Engineer: What surface does this nanobody cover? Its target is a four helix bundle protein from a Gemmatimonadaceae bacterium.

Target sequence: MHHYQQLDIWRRGLTLSAELHRHARSVRPAWSDRSLLDQITRAATSVPANVAEGALRGTNREFARFLSIAMASAAELHSLLILAGECGLLEVEQAERWCDEAVALRRMAAGLRARANGDRQWRNKQ

Starting nanobody: QVQLQESGGGLVQPGGSLRLSCAASGSISSILAEGWYRQAPGKQREPVAISLLGVVQLYAEPVKGRFTISRDNAQNKVYLQMNSLKPEDTAVYYCWLLLPGARSLSWGQGTQVTVSS

In silico complex, binder last:
């Protein structure tokens, strides 16, 4: 298990997910806007969920595979947050902070994935 | 500052069941994640079950379908229901929590589970 980096993705990813879930519950948007908010919360939760799933699988190969899925979820989240900001569903500064966090999560997952792949290839460290 | 105390471990026959409990002492506003790790003699600590935001529950492959993680928010307790226990499940079981703003996991002291005839 990659303690330090995995914990950081979990902490930040779950914090972001919790914020987005609370926001979605605090508003009562129009029917069509509710679908977008649902997609946002699902994408946000998928980031730390895929990191956790990979850690539960027990090999660096599976971990790297799930980190690729987490990266895709973070990219989806980023795109959905941009859309929600453009549609006026989110306050501009709040949307920007959430977008920055989604980008950071993707970068962190990519870094952890590269490390998991490097450990798989580095025989003396396996 | 949260302290964790596991309970419910013990000796059980193969095929039996146990319910582990993890009580949090102190004030908790919310929990981002909780889970269980285990460590068998001579082995490294391994994850068993993870719950995210109380919404998503994930399990290690050897325990899928047999173990269930749950949480009682009113009592600030986390549970691990362990069914169809096997000798391979013998280990010290640790609960953990991830609190908002925490820089590290909060860990319990561990509870011994022994599955033997």

Analyst: It covers a largely nonpolar stretch of helix surface, with target L7, W10, L14 and A18 along one side and A49, A52 and L56 along the other. The nanobody meets it mainly with leucines and other hydrophobic residues from its three CDR loops. Numbering is sequential along each chain, with no antibody scheme. Every structure and binding outcome here is computed, and none is measured.

Engineer: Call the best design so far the template. Is binding impaired by L53Q, in CDR2?

Analyst: Yes, it is predicted to be severely impaired. Binder L53 lies against target L14, S17 and A18, and with glutamine the complex has no reliable placement. A polar amide is probably a poor cover for this mostly nonpolar patch. The template keeps L53.

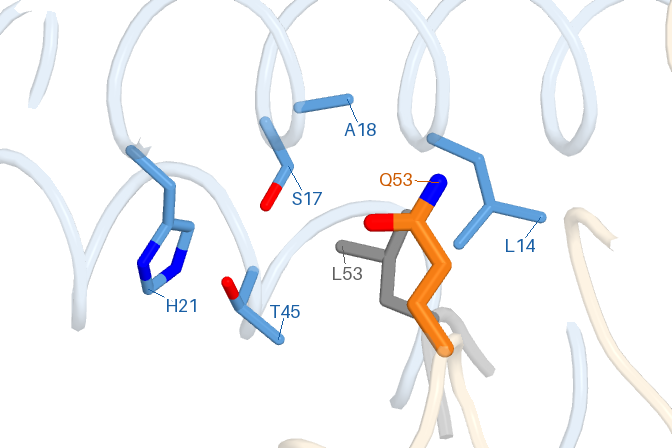
L53Q beside target L14, S17 and A18, with the old side chain gray, the new one orange and target residues blue. These views use one predicted model apiece and draw its polar contacts as dashes; the text goes by what most predictions agree on, which may be fewer bonds.

Engineer: Would the I50R mutant, also in CDR2, bind less well than the template?

Analyst: Yes, far less well in the prediction. Binder I50 touches target W10, A52 and L56, and the mutant finds no dependable pose. Arginine likely forces a long, charged side chain into a greasy space, so I50 stays.

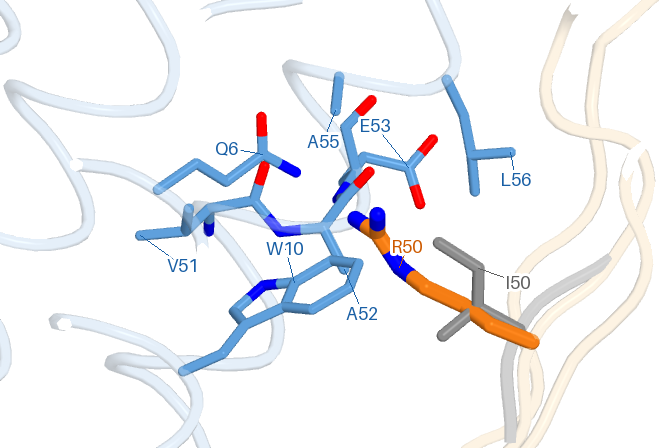
I50R laid onto the template's pose, near target W10, A52 and L56.

Engineer: Could L58V, further along CDR2, boost affinity?

Analyst: No, predicted binding stays about level. Leucine meets target A49, A52 and L56, while valine meets E53 and L56. A smaller aliphatic side chain seems adequate here, but without a gain the template keeps leucine.

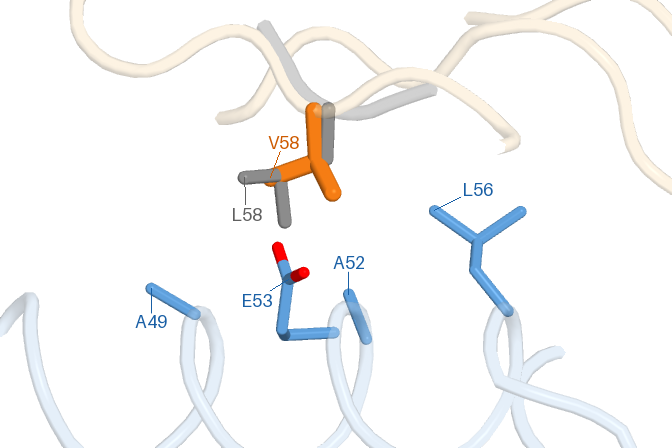
L58V with target A49, A52, E53 and L56.

Engineer: Does V55L, in the same loop, impair binding?

Analyst: Not at all; it is predicted to enhance it. Valine has no steady contact with the target, whereas leucine reaches the ring of target H21. Binder L98 also picks up target L7. The extra length plausibly widens the covered surface at its edge. This mutant becomes the template.

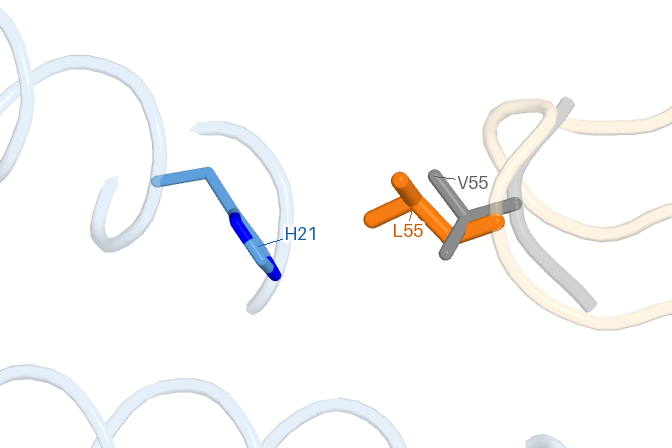
V55L with target H21.

Engineer: Would L32R, in CDR1, bind less well than that template?

Analyst: Yes, it is expected to bind far less well. Binder L32 rests against target R11 and L14, and with arginine no trustworthy pose emerges. Losing the leucine's fit against L14 may be the cost, perhaps compounded by a positive charge near R11. The mutation is dropped.

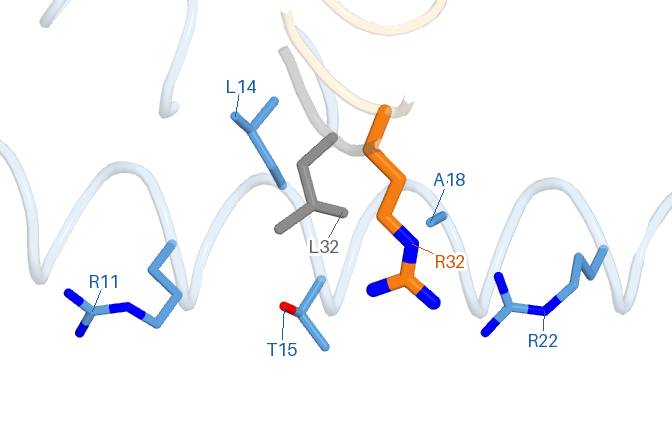
L32R laid onto the template's pose, near target R11, L14 and R22.

Engineer: Could L32T strengthen binding?

Analyst: No, predicted binding falls sharply. Threonine still touches target L14 but no longer R11. Binder A33 gains target W10, while I50 loses W10 and L98 loses L7. A shorter, more polar side chain apparently fills the space poorly and shifts the neighboring contacts. L32 remains.

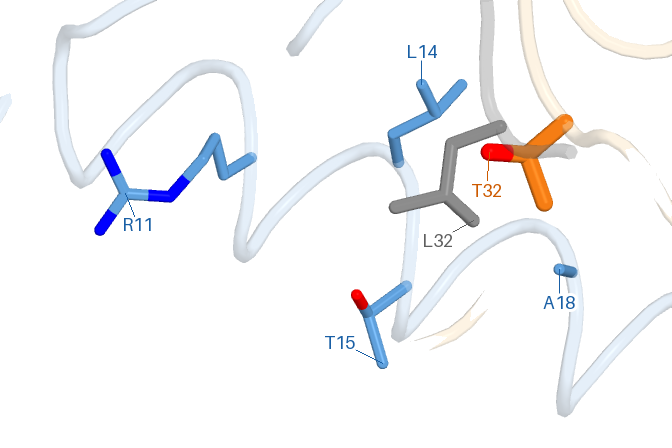
L32T with target R11, L14, T15 and A18.

Engineer: Is binding weakened by Y59H, in CDR2?

Analyst: No, the model has it preserved. Tyrosine only grazes target L56, and histidine makes no lasting contact. Binder A33 gains target W10 and L32 loses R11, with little net effect. Position 59 looks peripheral, and the template is unchanged.

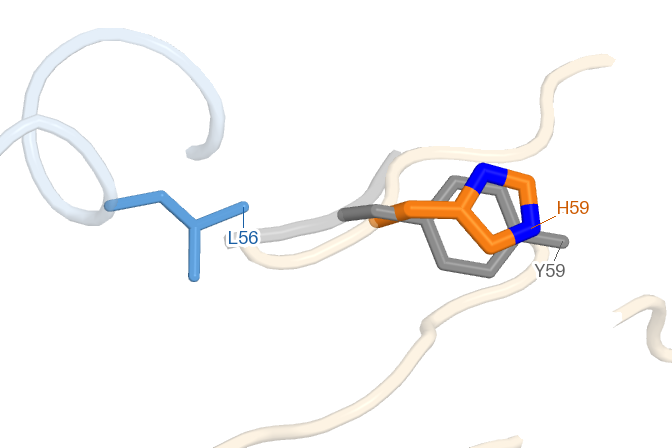
Y59H with target L56.

Engineer: Would the S29T mutant, in CDR1, bind less well?

Analyst: No, about as well by prediction. Neither serine nor threonine holds a contact with the target, so the added methyl group has nothing obvious to contribute. S29 stays.

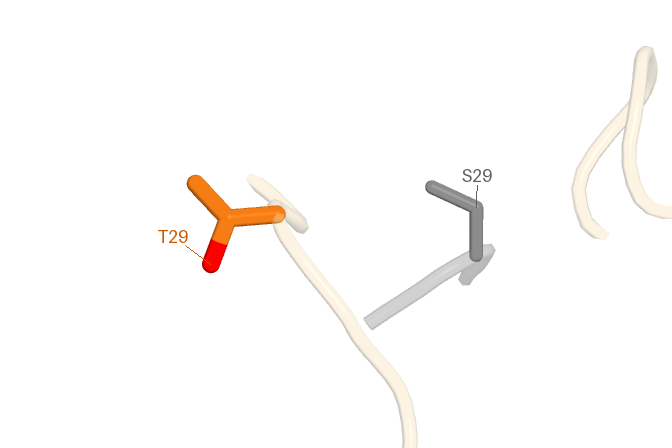
S29T with the template laid onto the mutant's pose and no target residue close enough to draw.

Engineer: Could L32Y raise the affinity?

Analyst: No, it is predicted to lower it greatly. Tyrosine gives up target R11 and spreads over L14, T15 and A18. As with threonine, binder A33 gains W10 while I50 loses W10 and L98 loses L7. With charged, small and aromatic replacements all faring badly, the site seems to need leucine's particular size and shape, and the template keeps it.

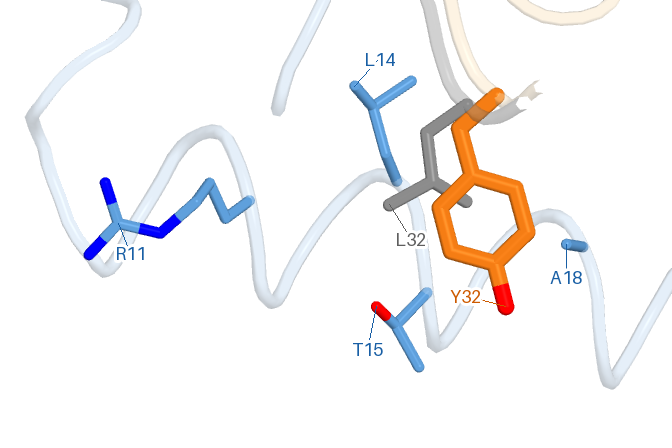
L32Y with target R11, L14, T15 and A18.

Engineer: Is binding impaired by P100E, in CDR3?

Analyst: No, the prediction is that it improves. Proline has no stable target contact, but glutamate forms a salt bridge with target R22. The rest of the interface adjusts: binder A33 and L105 gain W10, while L32 loses R11, I50 loses W10 and L98 loses L7. Binder R103 also comes close to the like charge of target R11.

The new charge pair is the likeliest source of the gain, though removing proline may also free the loop. The template now carries V55L and P100E.

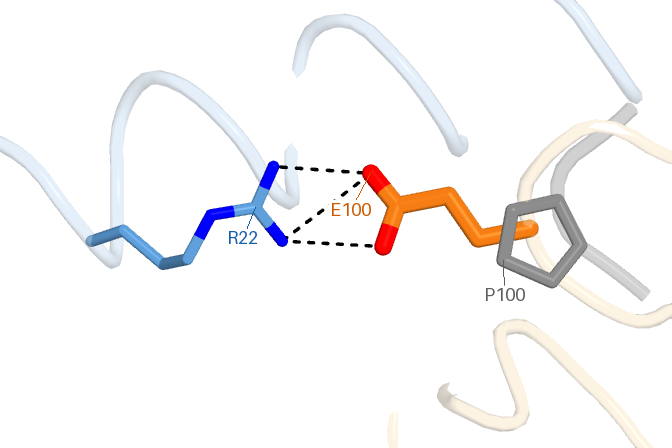
P100E with target R22.

Engineer: Would R103E, in that loop, bind less well than the new template?

Analyst: No, it is modelled to bind about as well. Arginine sits near target R11, positive beside positive. Glutamate removes that pairing but only brushes R11 and forms no salt bridge. The repulsion may cost little to begin with, and R103 is retained.

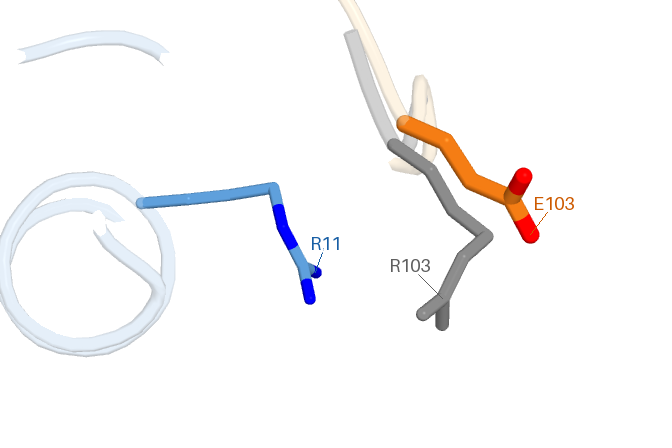
R103E with target R11.

Engineer: Could L52I, in CDR2, tighten binding?

Analyst: No, it is predicted to loosen it. Leucine touches target W10, L14 and A49. Isoleucine keeps L14 and A49 but misses W10, and binder L53 loses L14 too. The two isomers are similarly hydrophobic, so the likely problem is shape, since isoleucine branches closer to the backbone. L52 stays.

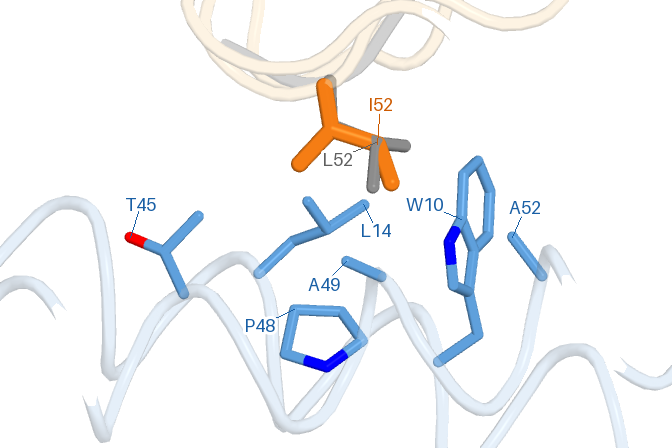
L52I with target W10, L14 and A49.

Engineer: Does L58Y harm binding?

Analyst: Yes, badly, according to the prediction. In this template, leucine lies against target A52, E53 and L56. Tyrosine meets A49 and E53 and leaves A52 and L56 behind. Valine holds on to L56 and is tolerated, which suggests that the aromatic ring is too bulky to sit in the same place. The mutation is set aside.

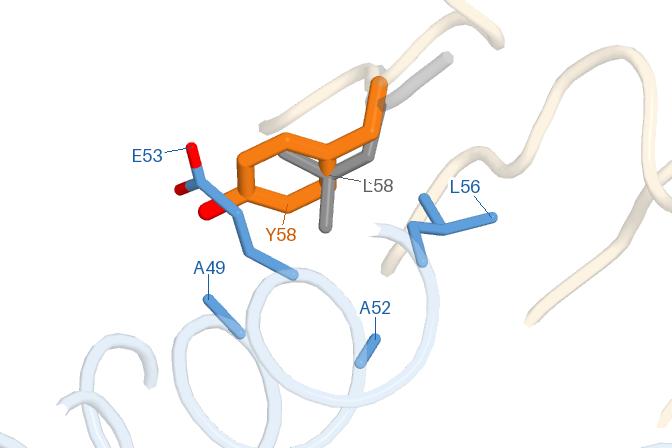
L58Y with target A49, A52, E53 and L56.

Engineer: Would the A102G mutant, in CDR3, bind less well?

Analyst: Yes, its predicted binding is weaker. Alanine and glycine both make only glancing contact with target R11. Binder R103 trades its like-charge approach to R11 for a backbone hydrogen bond, and L53 loses target L14. Those mixed changes don't clearly explain the drop, though glycine may make the loop too flexible. The template keeps A102.

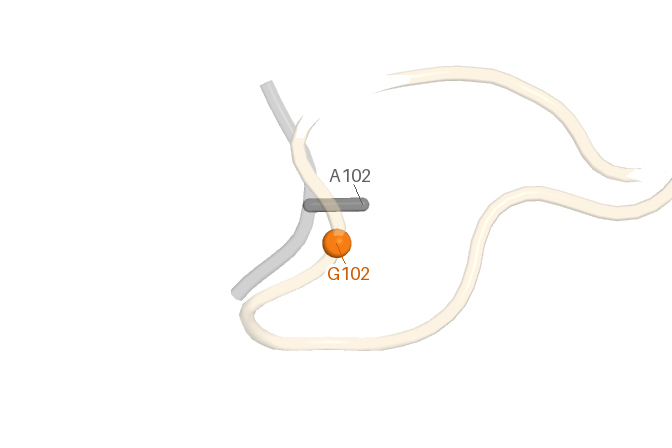
A102G, with no target residue close enough to draw.

Engineer: Could S104V, also in CDR3, improve affinity?

Analyst: No, binding is expected to stay level. Serine just skims target L7, and valine does the same. Added hydrophobicity probably earns little when the side chain stays at the margin, so the mutation isn't carried forward.

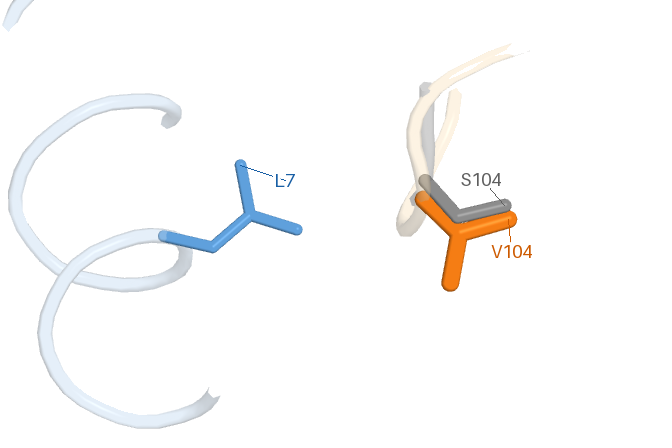
S104V with target L7.

Engineer: Is binding impaired by L98Q, earlier in CDR3?

Analyst: No, it is predicted to hold. Leucine leans on target W10 and R11, whereas glutamine hydrogen bonds to W10. Binder A33 gains L14, L52 gains P48, L53 loses L14, and L105 moves from W10 to Q5. The hydrogen bond may offset the lost nonpolar contact, a trade that apparently isn't available to glutamine at position 53. With no net gain, L98 stays.

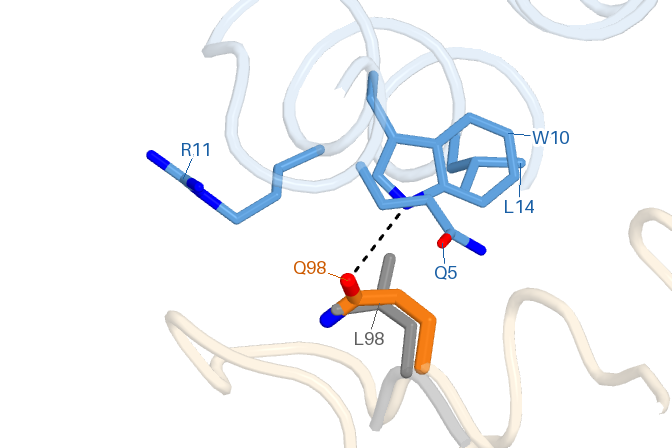
L98Q with target Q5, W10, R11 and L14.

Engineer: Would A33I, in CDR1, bind less well than the template?

Analyst: Yes, less well in the model. Alanine touches target W10, and isoleucine touches both W10 and L14. Binder I50 gains W10 and A52, and L52 gains P48, but L52, L98 and L105 all lose W10. The larger side chain seems to crowd them away from the tryptophan, so the template keeps alanine.

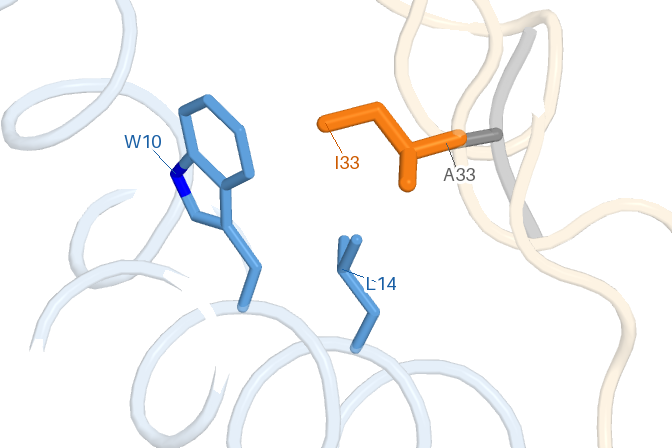
A33I with target W10 and L14.

Engineer: Could S104T boost binding?

Analyst: No, predicted binding is about the same. Threonine loses serine's faint contact with target L7, and binder R103 is no longer close to R11. Together with the valine result, this suggests that position 104 matters little. The template is unchanged.

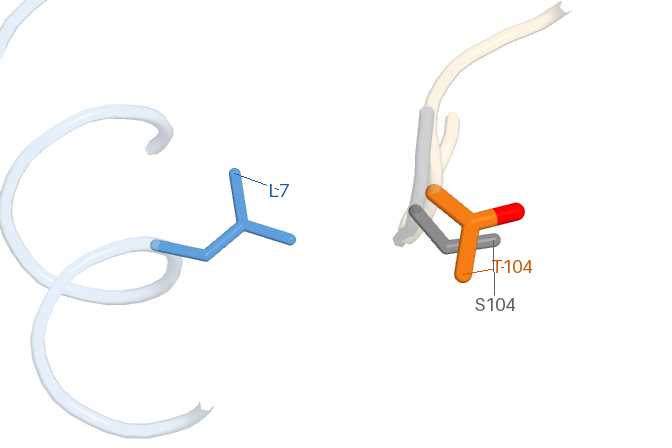
S104T with target L7.

Engineer: Which design comes out best overall?

Analyst: The starting nanobody with V55L and P100E. It is predicted to bind far better than the start, and its interface is modelled with confidence, though real binding is unknown.

Final nanobody: QVQLQESGGGLVQPGGSLRLSCAASGSISSILAEGWYRQAPGKQREPVAISLLGLVQLYAEPVKGRFTISRDNAQNKVYLQMNSLKPEDTAVYYCWLLLEGARSLSWGQGTQVTVSS

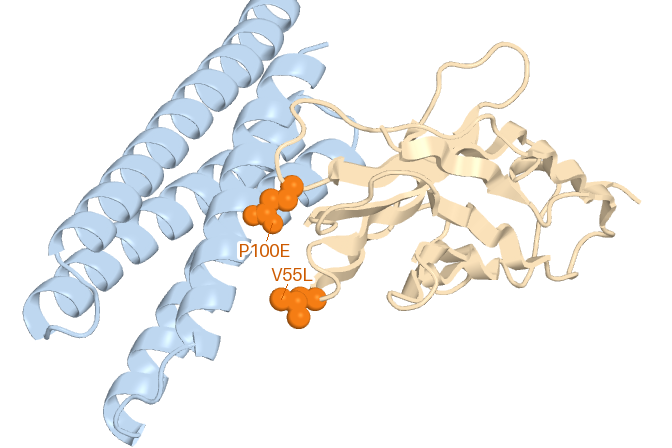
The whole final complex, with the target pale blue, the binder pale orange and the side chains changed at V55L and P100E as orange spheres.

Engineer: So what does this target want from a binder?

Analyst: The predictions favor a closely fitted hydrophobic center over target W10, L14, A49, A52 and L56. That means leucine at binder positions 32, 52 and 53, isoleucine at 50, and leucine or valine at 58. A small alanine at 33 appears to leave room for L52, L98 and L105 to join W96 around target W10. Position 98 also accepts a glutamine that hydrogen bonds to that tryptophan.

The predicted gains come at the rim, from positions that start without a steady contact: a leucine at 55 long enough to reach target H21, and a glutamate at 100 to pair with R22. The substitutions at 29, 59, 103 and 104 make little difference.

The predictions argue against arginine at 32 or 50, threonine at 32, glutamine at 53, tyrosine at 32 or 58, isoleucine at 33 or 52, and glycine at 102. In the center, even a hydrophobic replacement can lower predicted binding if its shape differs, so they favor preserving that fit and reaching outward to the target residues around it.